The target was a phage tail protein from Bradyrhizobium: MPVGEYVSPDGRLKFLVTCPDGDWTVGFDGFPWHTHGSILAELSGQDEISAVERFLADLIGNVSVIALTRISGELTSVWVTDDPQGALRDCRKYGQDDETVEFRLWNGTRVDI

Starting nanobody, numbered sequentially along the chain: EVQLVESGGGLVKPGGSLRLSCAASGFTISRYILAWFRQAPGKEREFVSAIYGDGSTFYADSVKGRFTISRDNAKNSLYLQMNSLRAEDTAVYYCAAGPPGAPYYSEREYEVWGQGTLVTVSS

Predicted complex (target, then binder):
Amino acid sequence: MPVGEYVSPDGRLKFLVTCPDGDWTVGFDGFPWHTHGSILAELSGQDEISAVERFLADLIGNVSVIALTRISGELTSVWVTDDPQGALRDCRKYGQDDETVEFRLWNGTRVDI
Amino acid sequence: EVQLVESGGGLVKPGGSLRLSCAASGFTISRYILAWFRQAPGKEREFVSAIYGDGSTFYADSVKGRFTISRDNAKNSLYLQMNSLRAEDTAVYYCAAGPPGAPYYSEREYEVWGQGTLVTVSS
Repeated sequence: MPVGEYVSPDGRLKFLVTCPDGDWTVGFDGFPWHTHGSILAELSGQDEISAVERFLADLIGNVSVIALTRISGELTSVWVTDDPQGALRDCRKYGQDDETVEFRLWNGTRVDI
Repeated sequence: EVQLVESGGGLVKPGGSLRLSCAASGFTISRYILAWFRQAPGKEREFVSAIYGDGSTFYADSVKGRFTISRDNAKNSLYLQMNSLRAEDTAVYYCAAGPPGAPYYSEREYEVWGQGTLVTVSS
């Protein structure tokens, strides 16, 4: 499993895969969202390395849906969601008045909910 | 293994109080957002309260001022103090842990969930 930086084809997102002190950690550069290989493994039933590899492959392969949260038009969070319809509903129900969420694939394709 | 286990639910009269506990094992809660959600019979699961690693807290409007979320990193545990309970607070309460940075109210962004503890508010 390569530790590394992965830049989206449109150059707008950078995904980081790190393993400090044996703790596989993945997330988008410049944003606070991240998750851990141990949690990915529990969710998938795989070992940690395989779970991180699958997560990365799904992301880069344009299977995973990326959510982008803006507050007053400023991008504040980028994360991977398994339920974009639920994320949109929750943003509308609980979000701030100036908070929006949009969805895309790794390659930049807009995902309409 | 990564696990959250709730306790402290039960039957209480309106106006009463309960304290829910949530013990984490297999991971260290200090890096995570922790939250309580609840699901009343026949309803969708809804956000109740969240607490960040830095201690910042958020509450649904329906519980604000009555419920207090807290965490104890040394005991690897999350708590919900529920005061002035009402019939509409009757639900199964779930604790959850998720990555920082996702919207705290979005249940799909929480990766570890407990099995739930029932709170019944009834005369």

All structures and binding effects described here were computed, not measured.

The first mutant put asparagine in place of the nanobody's Tyr32, in CDR1, and methionine in place of Glu111, in CDR3. Predicted affinity fell sharply. The original residues had rested on the target's Ile39 and Leu43, so disturbing that hydrophobic patch may have been costly, but the mutant could not be placed reliably. The starting sequence remained the working design.

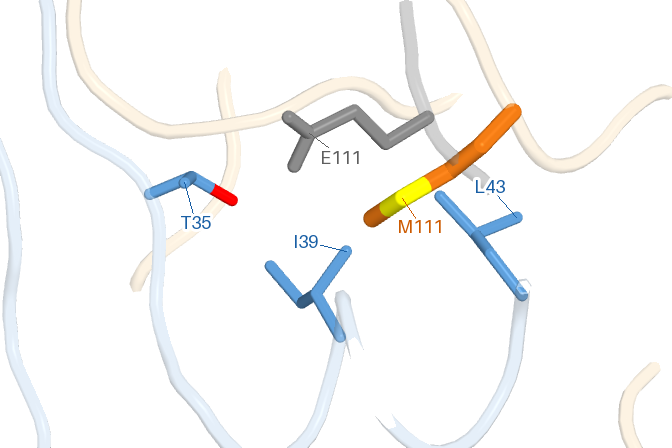
Methionine (orange, new) in place of Glu111 (gray, old), with the target's Thr35, Ile39 and Leu43 in blue. In every panel, a dashed line is a polar contact in that particular model; the discussion ignores those that don't recur across predictions.

With histidine in place of Arg108 in CDR3, predicted binding improved. Arginine had formed a salt bridge with the target's Asp83; histidine gave this up but lay against both Asp83 and Gly86. A compact fit seemed to matter more here than charge. This became the working design.

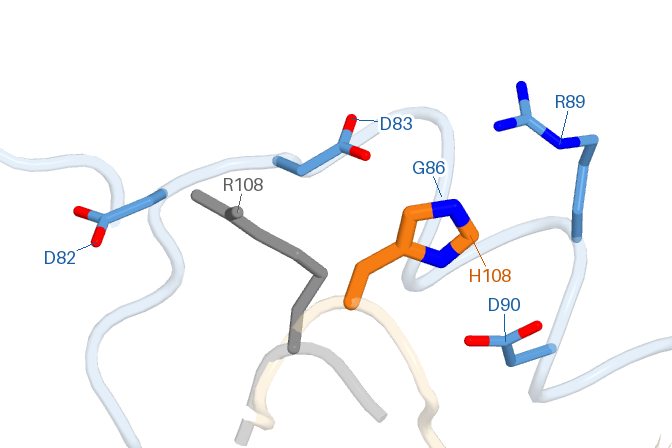
Histidine in place of Arg108, near the target's Asp83 and Gly86.

Leucine in place of Tyr32, with arginine in place of Pro100 in CDR3, reduced predicted binding. Leucine still met the target's Ile39 but lacked the hydroxyl to keep tyrosine's hydrogen bond to Glu42. Proline had fitted against the target's His34 and Ile39, whereas arginine only grazed Trp33 and His34. Either loss could have been responsible.

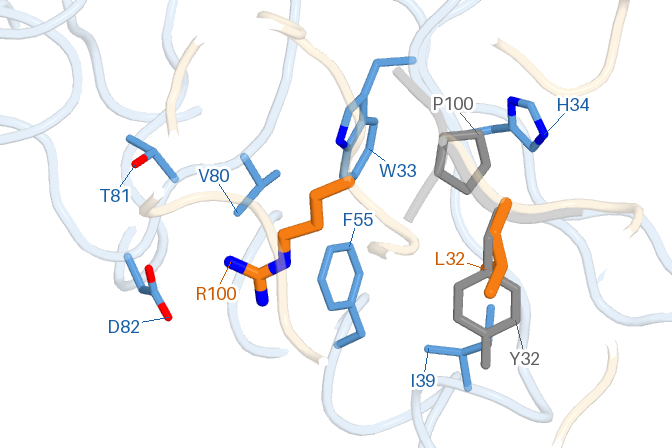
Arginine in place of Pro100 and leucine in place of Tyr32, by the target's His34 and Ile39, with the earlier binder overlaid on the new pose.

Aspartate in place of Pro100 and tryptophan in place of Glu109, both in CDR3, made binding far less likely, by the model. Glu109 had lain against the target's Trp79 and hydrogen-bonded to Thr81. A bulky indole may not have fitted there, though no dependable structure emerged to show this.

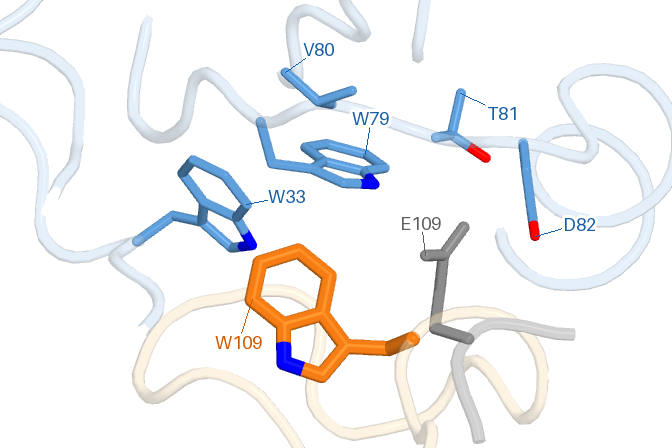
Tryptophan in place of Glu109, near the target's Trp33, Trp79 and Thr81.

The modelled interface deteriorated with leucine in place of Glu109 and valine in place of Glu111. Leucine lost the hydrogen bond to the target's Thr81 and only brushed Trp33 and Trp79, while valine met Ile39 instead of Leu43. New packing elsewhere in CDR3 did not compensate, hinting that position 109 needed a polar group.

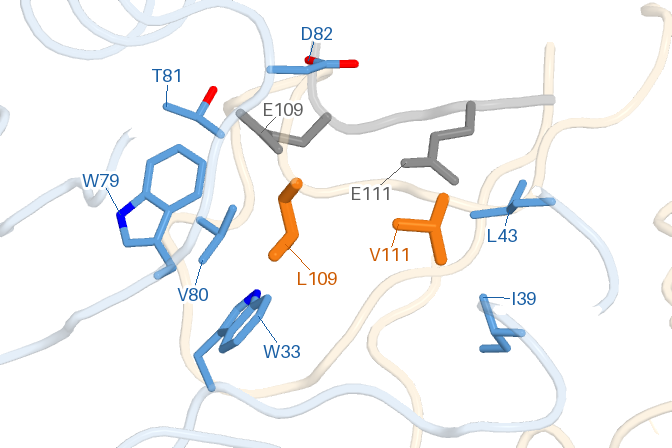
Leucine in place of Glu109 and valine in place of Glu111, with the target's Ile39, Leu43, Trp79 and Thr81.

Serine in place of His108, together with leucine in place of Glu111, raised predicted affinity. Serine stayed against the target's Asp83 and Gly86 and added hydrogen bonding to Asp90. Leucine kept the contact with the target's Leu43 while removing a negative charge near Asp82. Either could have helped, and both entered the working design.

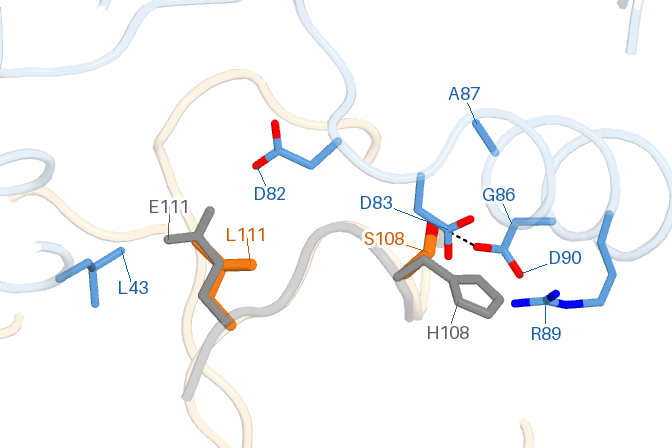
Serine in place of His108 and leucine in place of Glu111, with the target's Leu43, Asp82, Asp83 and Asp90.

A mutant with aspartate in place of Ser106 in CDR3 and glutamine in place of Glu109 was expected to be a much weaker binder. Aspartate brought its charge close to the target's Asp90, probably repelling it, and the binder's Ser108 lost a hydrogen bond to that residue. Glutamine stayed on the target's Trp79 but no longer bonded to Thr81.

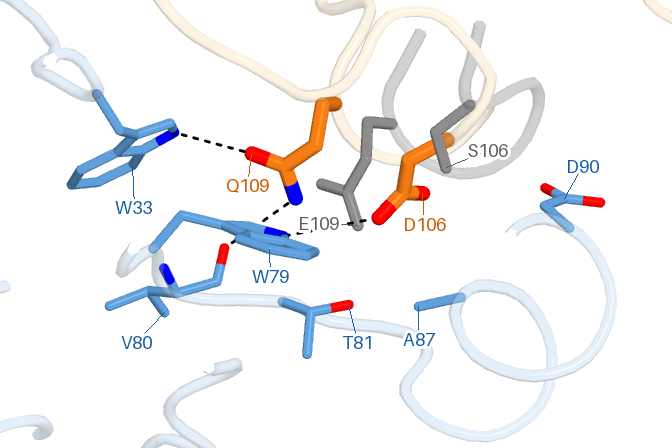
Glutamine in place of Glu109 and aspartate in place of Ser106, by the target's Trp79, Thr81 and Asp90.

Alanine in place of Pro100, alone, lowered predicted affinity. Proline had nestled against the target's His34, their backbones joined by a hydrogen bond; alanine hardly reached Trp33 or His34. In this design, proline's rigid ring may have held the loop in position.

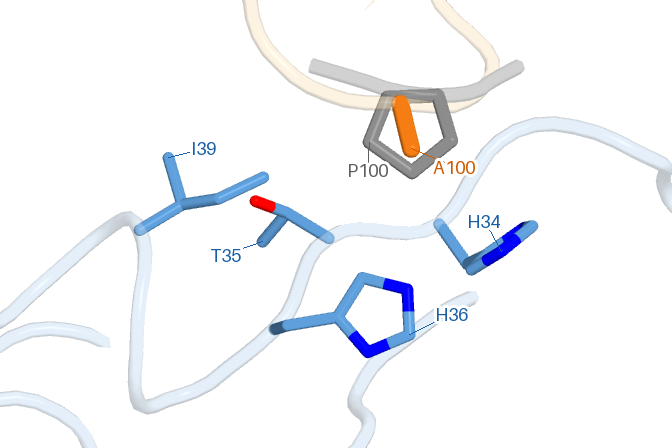
Alanine in place of Pro100, beside the target's His34 and Ile39.

With aspartate in place of Arg31 in CDR1 and serine in place of Ala102 in CDR3, the modelled interface improved. Position 31 exchanged a salt bridge to the target's Asp23 for hydrogen bonds to His34 and His36, whose rings can donate to a carboxylate. Serine, like alanine, only skimmed the target's Trp33. The binder's Val2 and Phe27 also reached the target's Ile39, while some polar contacts elsewhere disappeared, so the gain had no clear single source. Both edits were carried forward.

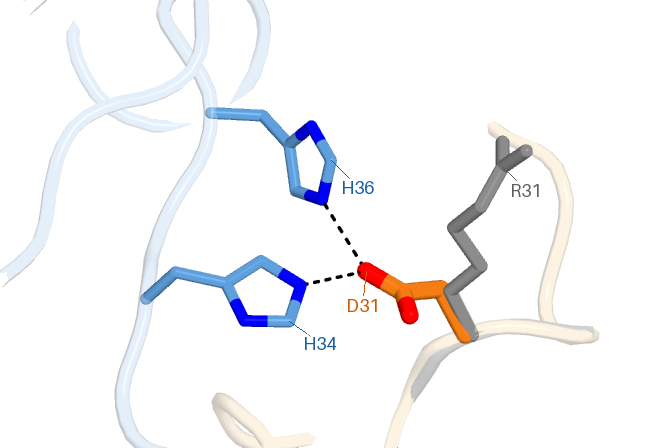
Aspartate in place of Arg31, by the target's His34 and His36, with the earlier binder overlaid on the new pose.

Predicted binding was greatly reduced by isoleucine in place of Pro103 and leucine in place of Tyr105, both in CDR3. Proline had sat on the target's Trp79, and tyrosine had spanned Asp90, Cys91, Tyr94 and Gly95 while hydrogen-bonding to Glu99. Leucine offered neither the broad ring nor the hydroxyl, a plausible cause, although the mutant's placement was too uncertain to interpret.

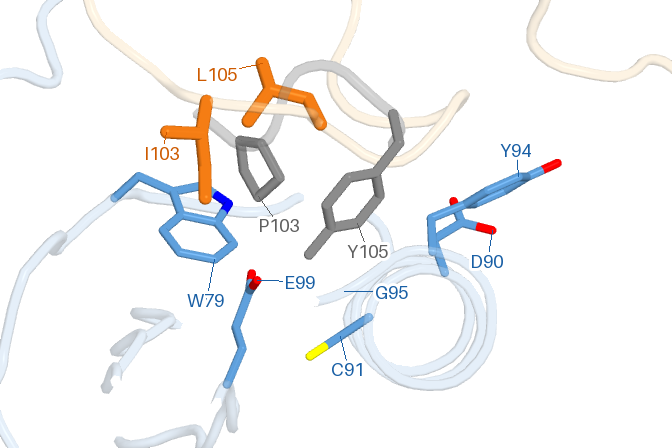
Leucine in place of Tyr105 and isoleucine in place of Pro103, overlaid on the earlier pose, by the target's Trp79, Tyr94 and Glu99.

Aspartate in place of Ser106, this time alone, sent predicted affinity steeply down. Serine had hydrogen-bonded to the target's Asp90, and the mutant found no convincing position on the target. This edit was therefore enough to do the damage, most likely by setting two carboxylates side by side.

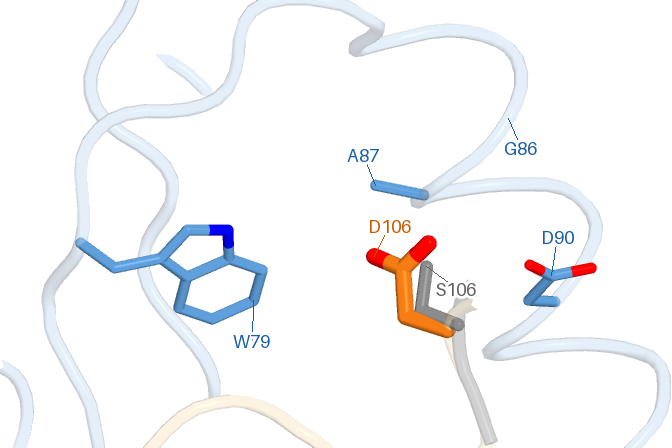
Aspartate in place of Ser106, near the target's Ala87 and Asp90.

With glutamate in place of Pro99 in CDR3 and leucine in place of Tyr105, the modelled interface deteriorated badly. Glutamate gained hydrogen bonds to the target's Trp33 and Thr35, but leucine made only a backbone hydrogen bond to Asp90, giving up tyrosine's packing and its link to Glu99. The binder's Phe47 also left the target's Tyr94. Suspicion again fell on losing Tyr105, though that edit was not isolated.

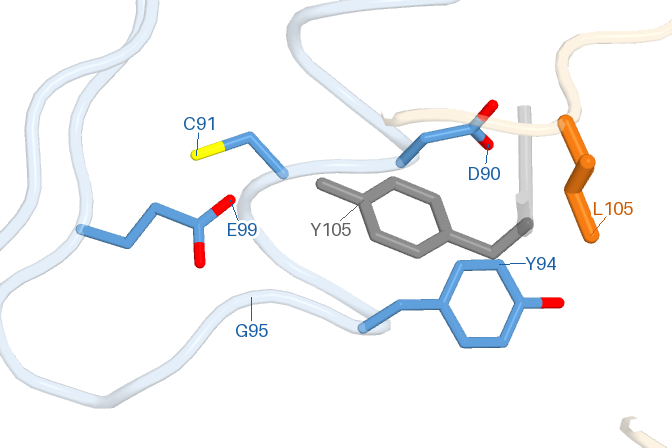
Leucine in place of Tyr105, among the target's Asp90, Cys91, Tyr94 and Glu99.

Asparagine in place of Pro103 and tyrosine in place of Ser108 gave a mutant far less likely to bind, by the model. Asparagine still met the target's Trp79, and tyrosine added contacts, including a hydrogen bond to Arg89. However, the binder's Glu109 let go of the target's Thr81. The contacts only partly explained so large a drop.

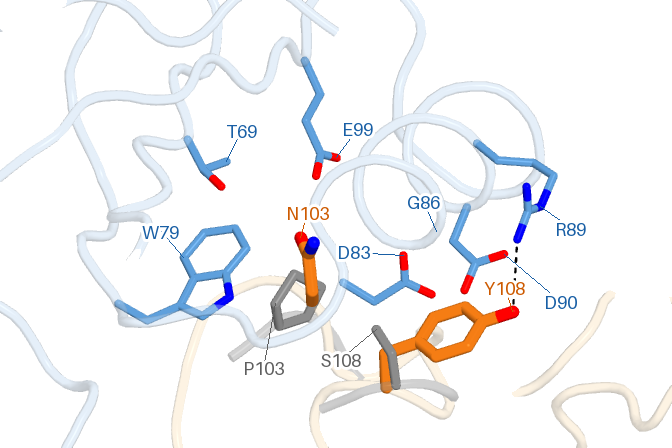
Tyrosine in place of Ser108 and asparagine in place of Pro103, with the target's Trp79, Asp83 and Arg89.

Predicted affinity fell with leucine in place of Asp31 and serine in place of Pro100. Leucine touched the target's His36 but could not replace aspartate's hydrogen bonds to the histidines. Serine bonded to the target's His34 through the backbone, without proline's packing, and the binder's Gly101 lost its backbone bond to the target's Ser77.

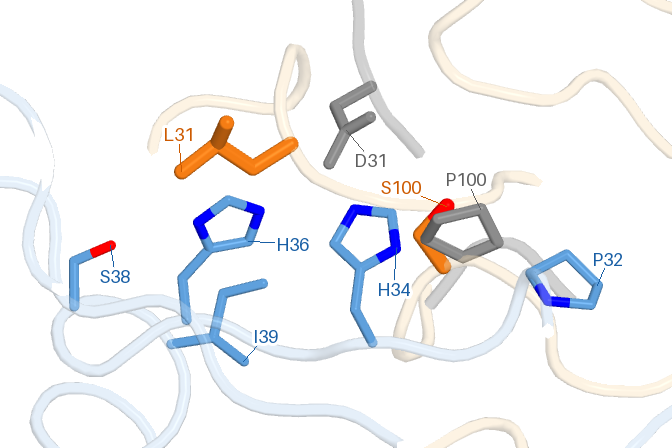
Serine in place of Pro100 and leucine in place of Asp31, by the target's His34 and His36.

Serine in place of Tyr32, combined with aspartate in place of Ser106, severely reduced predicted binding. The old residues had contacted the target's Ile39 and Asp90, respectively; no trustworthy complex was obtained for the new ones. Since Asp106 alone had been very damaging, this said little about position 32.

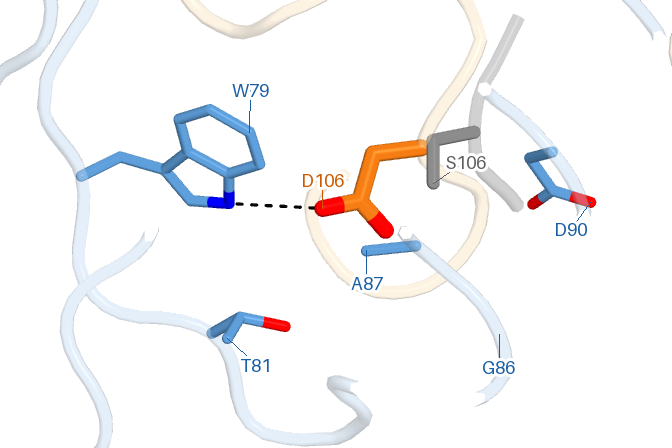
Aspartate in place of Ser106, with the target's Trp79, Ala87 and Asp90.

A weaker binder was expected from alanine in place of Pro100 and phenylalanine in place of Ser106. Alanine held on to the target's His34, and phenylalanine spread over Thr69, Trp79, Ala87, Asp90 and Cys91. Yet serine's hydrogen bond was gone, and the binder's Tyr105 lost its packing against the target's Asp90 and Cys91, suggesting that the two rings competed for one surface.

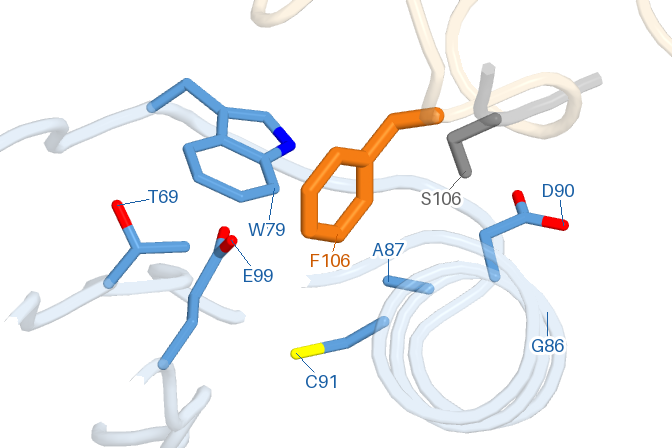
Phenylalanine in place of Ser106, among the target's Trp79, Ala87, Asp90 and Cys91.

Alanine in place of Ser102 and glycine in place of Pro103 caused a large fall in predicted affinity. Position 102 remained at the fringe of the target's Trp33, but glycine lost proline's hold on Trp79. Hydrogen bonds to the target's Ser77 and Thr81 also vanished, as might happen if a flexible glycine loosened the loop.

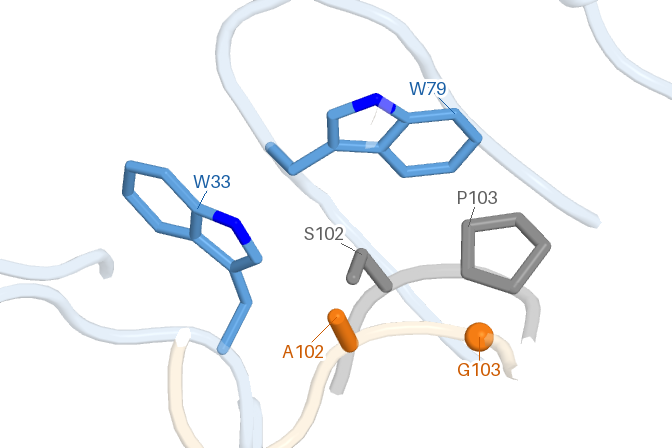
Alanine in place of Ser102 and glycine in place of Pro103, by the target's Trp33 and Trp79.

Alanine in place of Pro100 and glutamine in place of Glu109 improved predicted binding. Alanine lay against the target's His34 with a backbone-to-backbone hydrogen bond. Glutamine remained on the target's Trp79 but traded bonds to Trp79 and Thr81 for bonds to Trp33 and the Val80 backbone, perhaps because an amide can donate as well as accept. The binder's Ser102 now bonded to the target's Trp33 too. Each edit had appeared in poorer mutants, so their value seemed to depend on context. Both joined the working design.

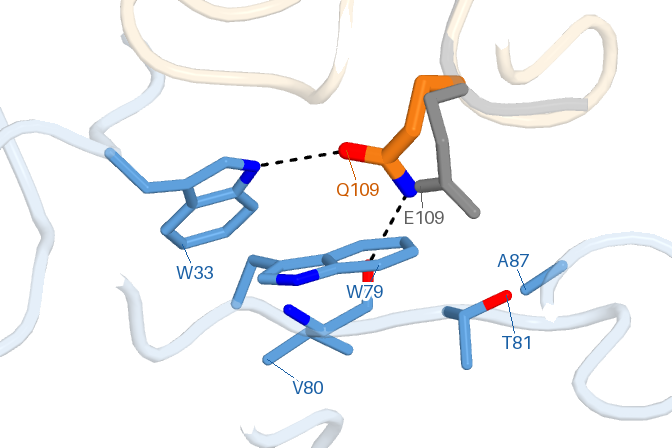
Glutamine in place of Glu109, with the target's Trp33, Trp79 and Val80.

With glutamine in place of Glu107 in CDR3 and glutamate in place of Leu111, predicted affinity fell. Position 107 kept its backbone bond to the target's Asp90, while glutamate still met Ile39 and Leu43 and added a hydrogen bond to Thr35. The contacts did not explain the decline, though placing a charge against hydrophobic residues may have carried a cost.

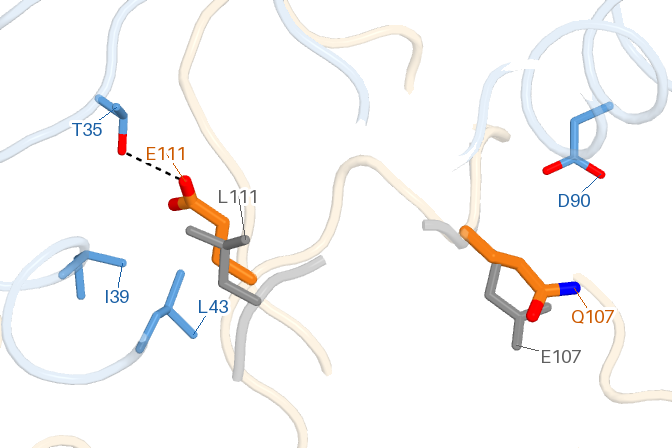
Glutamate in place of Leu111 and glutamine in place of Glu107, with the target's Thr35, Ile39, Leu43 and Asp90.

The best design overall, expected to be a much stronger binder than the start, carried Asp31, Ala100, Ser102, Ser108, Gln109 and Leu111: EVQLVESGGGLVKPGGSLRLSCAASGFTISDYILAWFRQAPGKEREFVSAIYGDGSTFYADSVKGRFTISRDNAKNSLYLQMNSLRAEDTAVYYCAAGPAGSPYYSESQYLVWGQGTLVTVSS

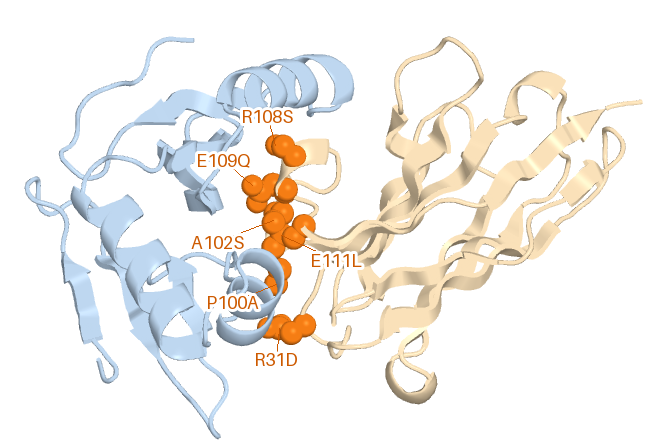
The final complex, with the target pale blue, the binder pale orange and side chains that differ from the start as orange spheres.

The predictions favored an interface carried mainly by CDR3, although most evidence came from paired edits. They preferred tyrosine at 105, reaching the target's Tyr94 and Glu99, and proline at 103, against the target's Trp79. The target's hydrophobic Ile39 and Leu43 suited tyrosine at binder position 32 and leucine at 111, while its His34 and His36 suited a hydrogen-bond acceptor at 31. Small polar side chains fared best at 106 and 108, and a hydrogen-bonding one at 109; alanine at 100 was favored only alongside Gln109.

The clearest thing to avoid, by the model, was a negative charge at 106, beside the target's Asp90. Mutants with aromatic rings at 106 or 108, hydrophobic residues at 109, or replacements for Pro103 or Tyr105 were also disfavored, even when they added contacts.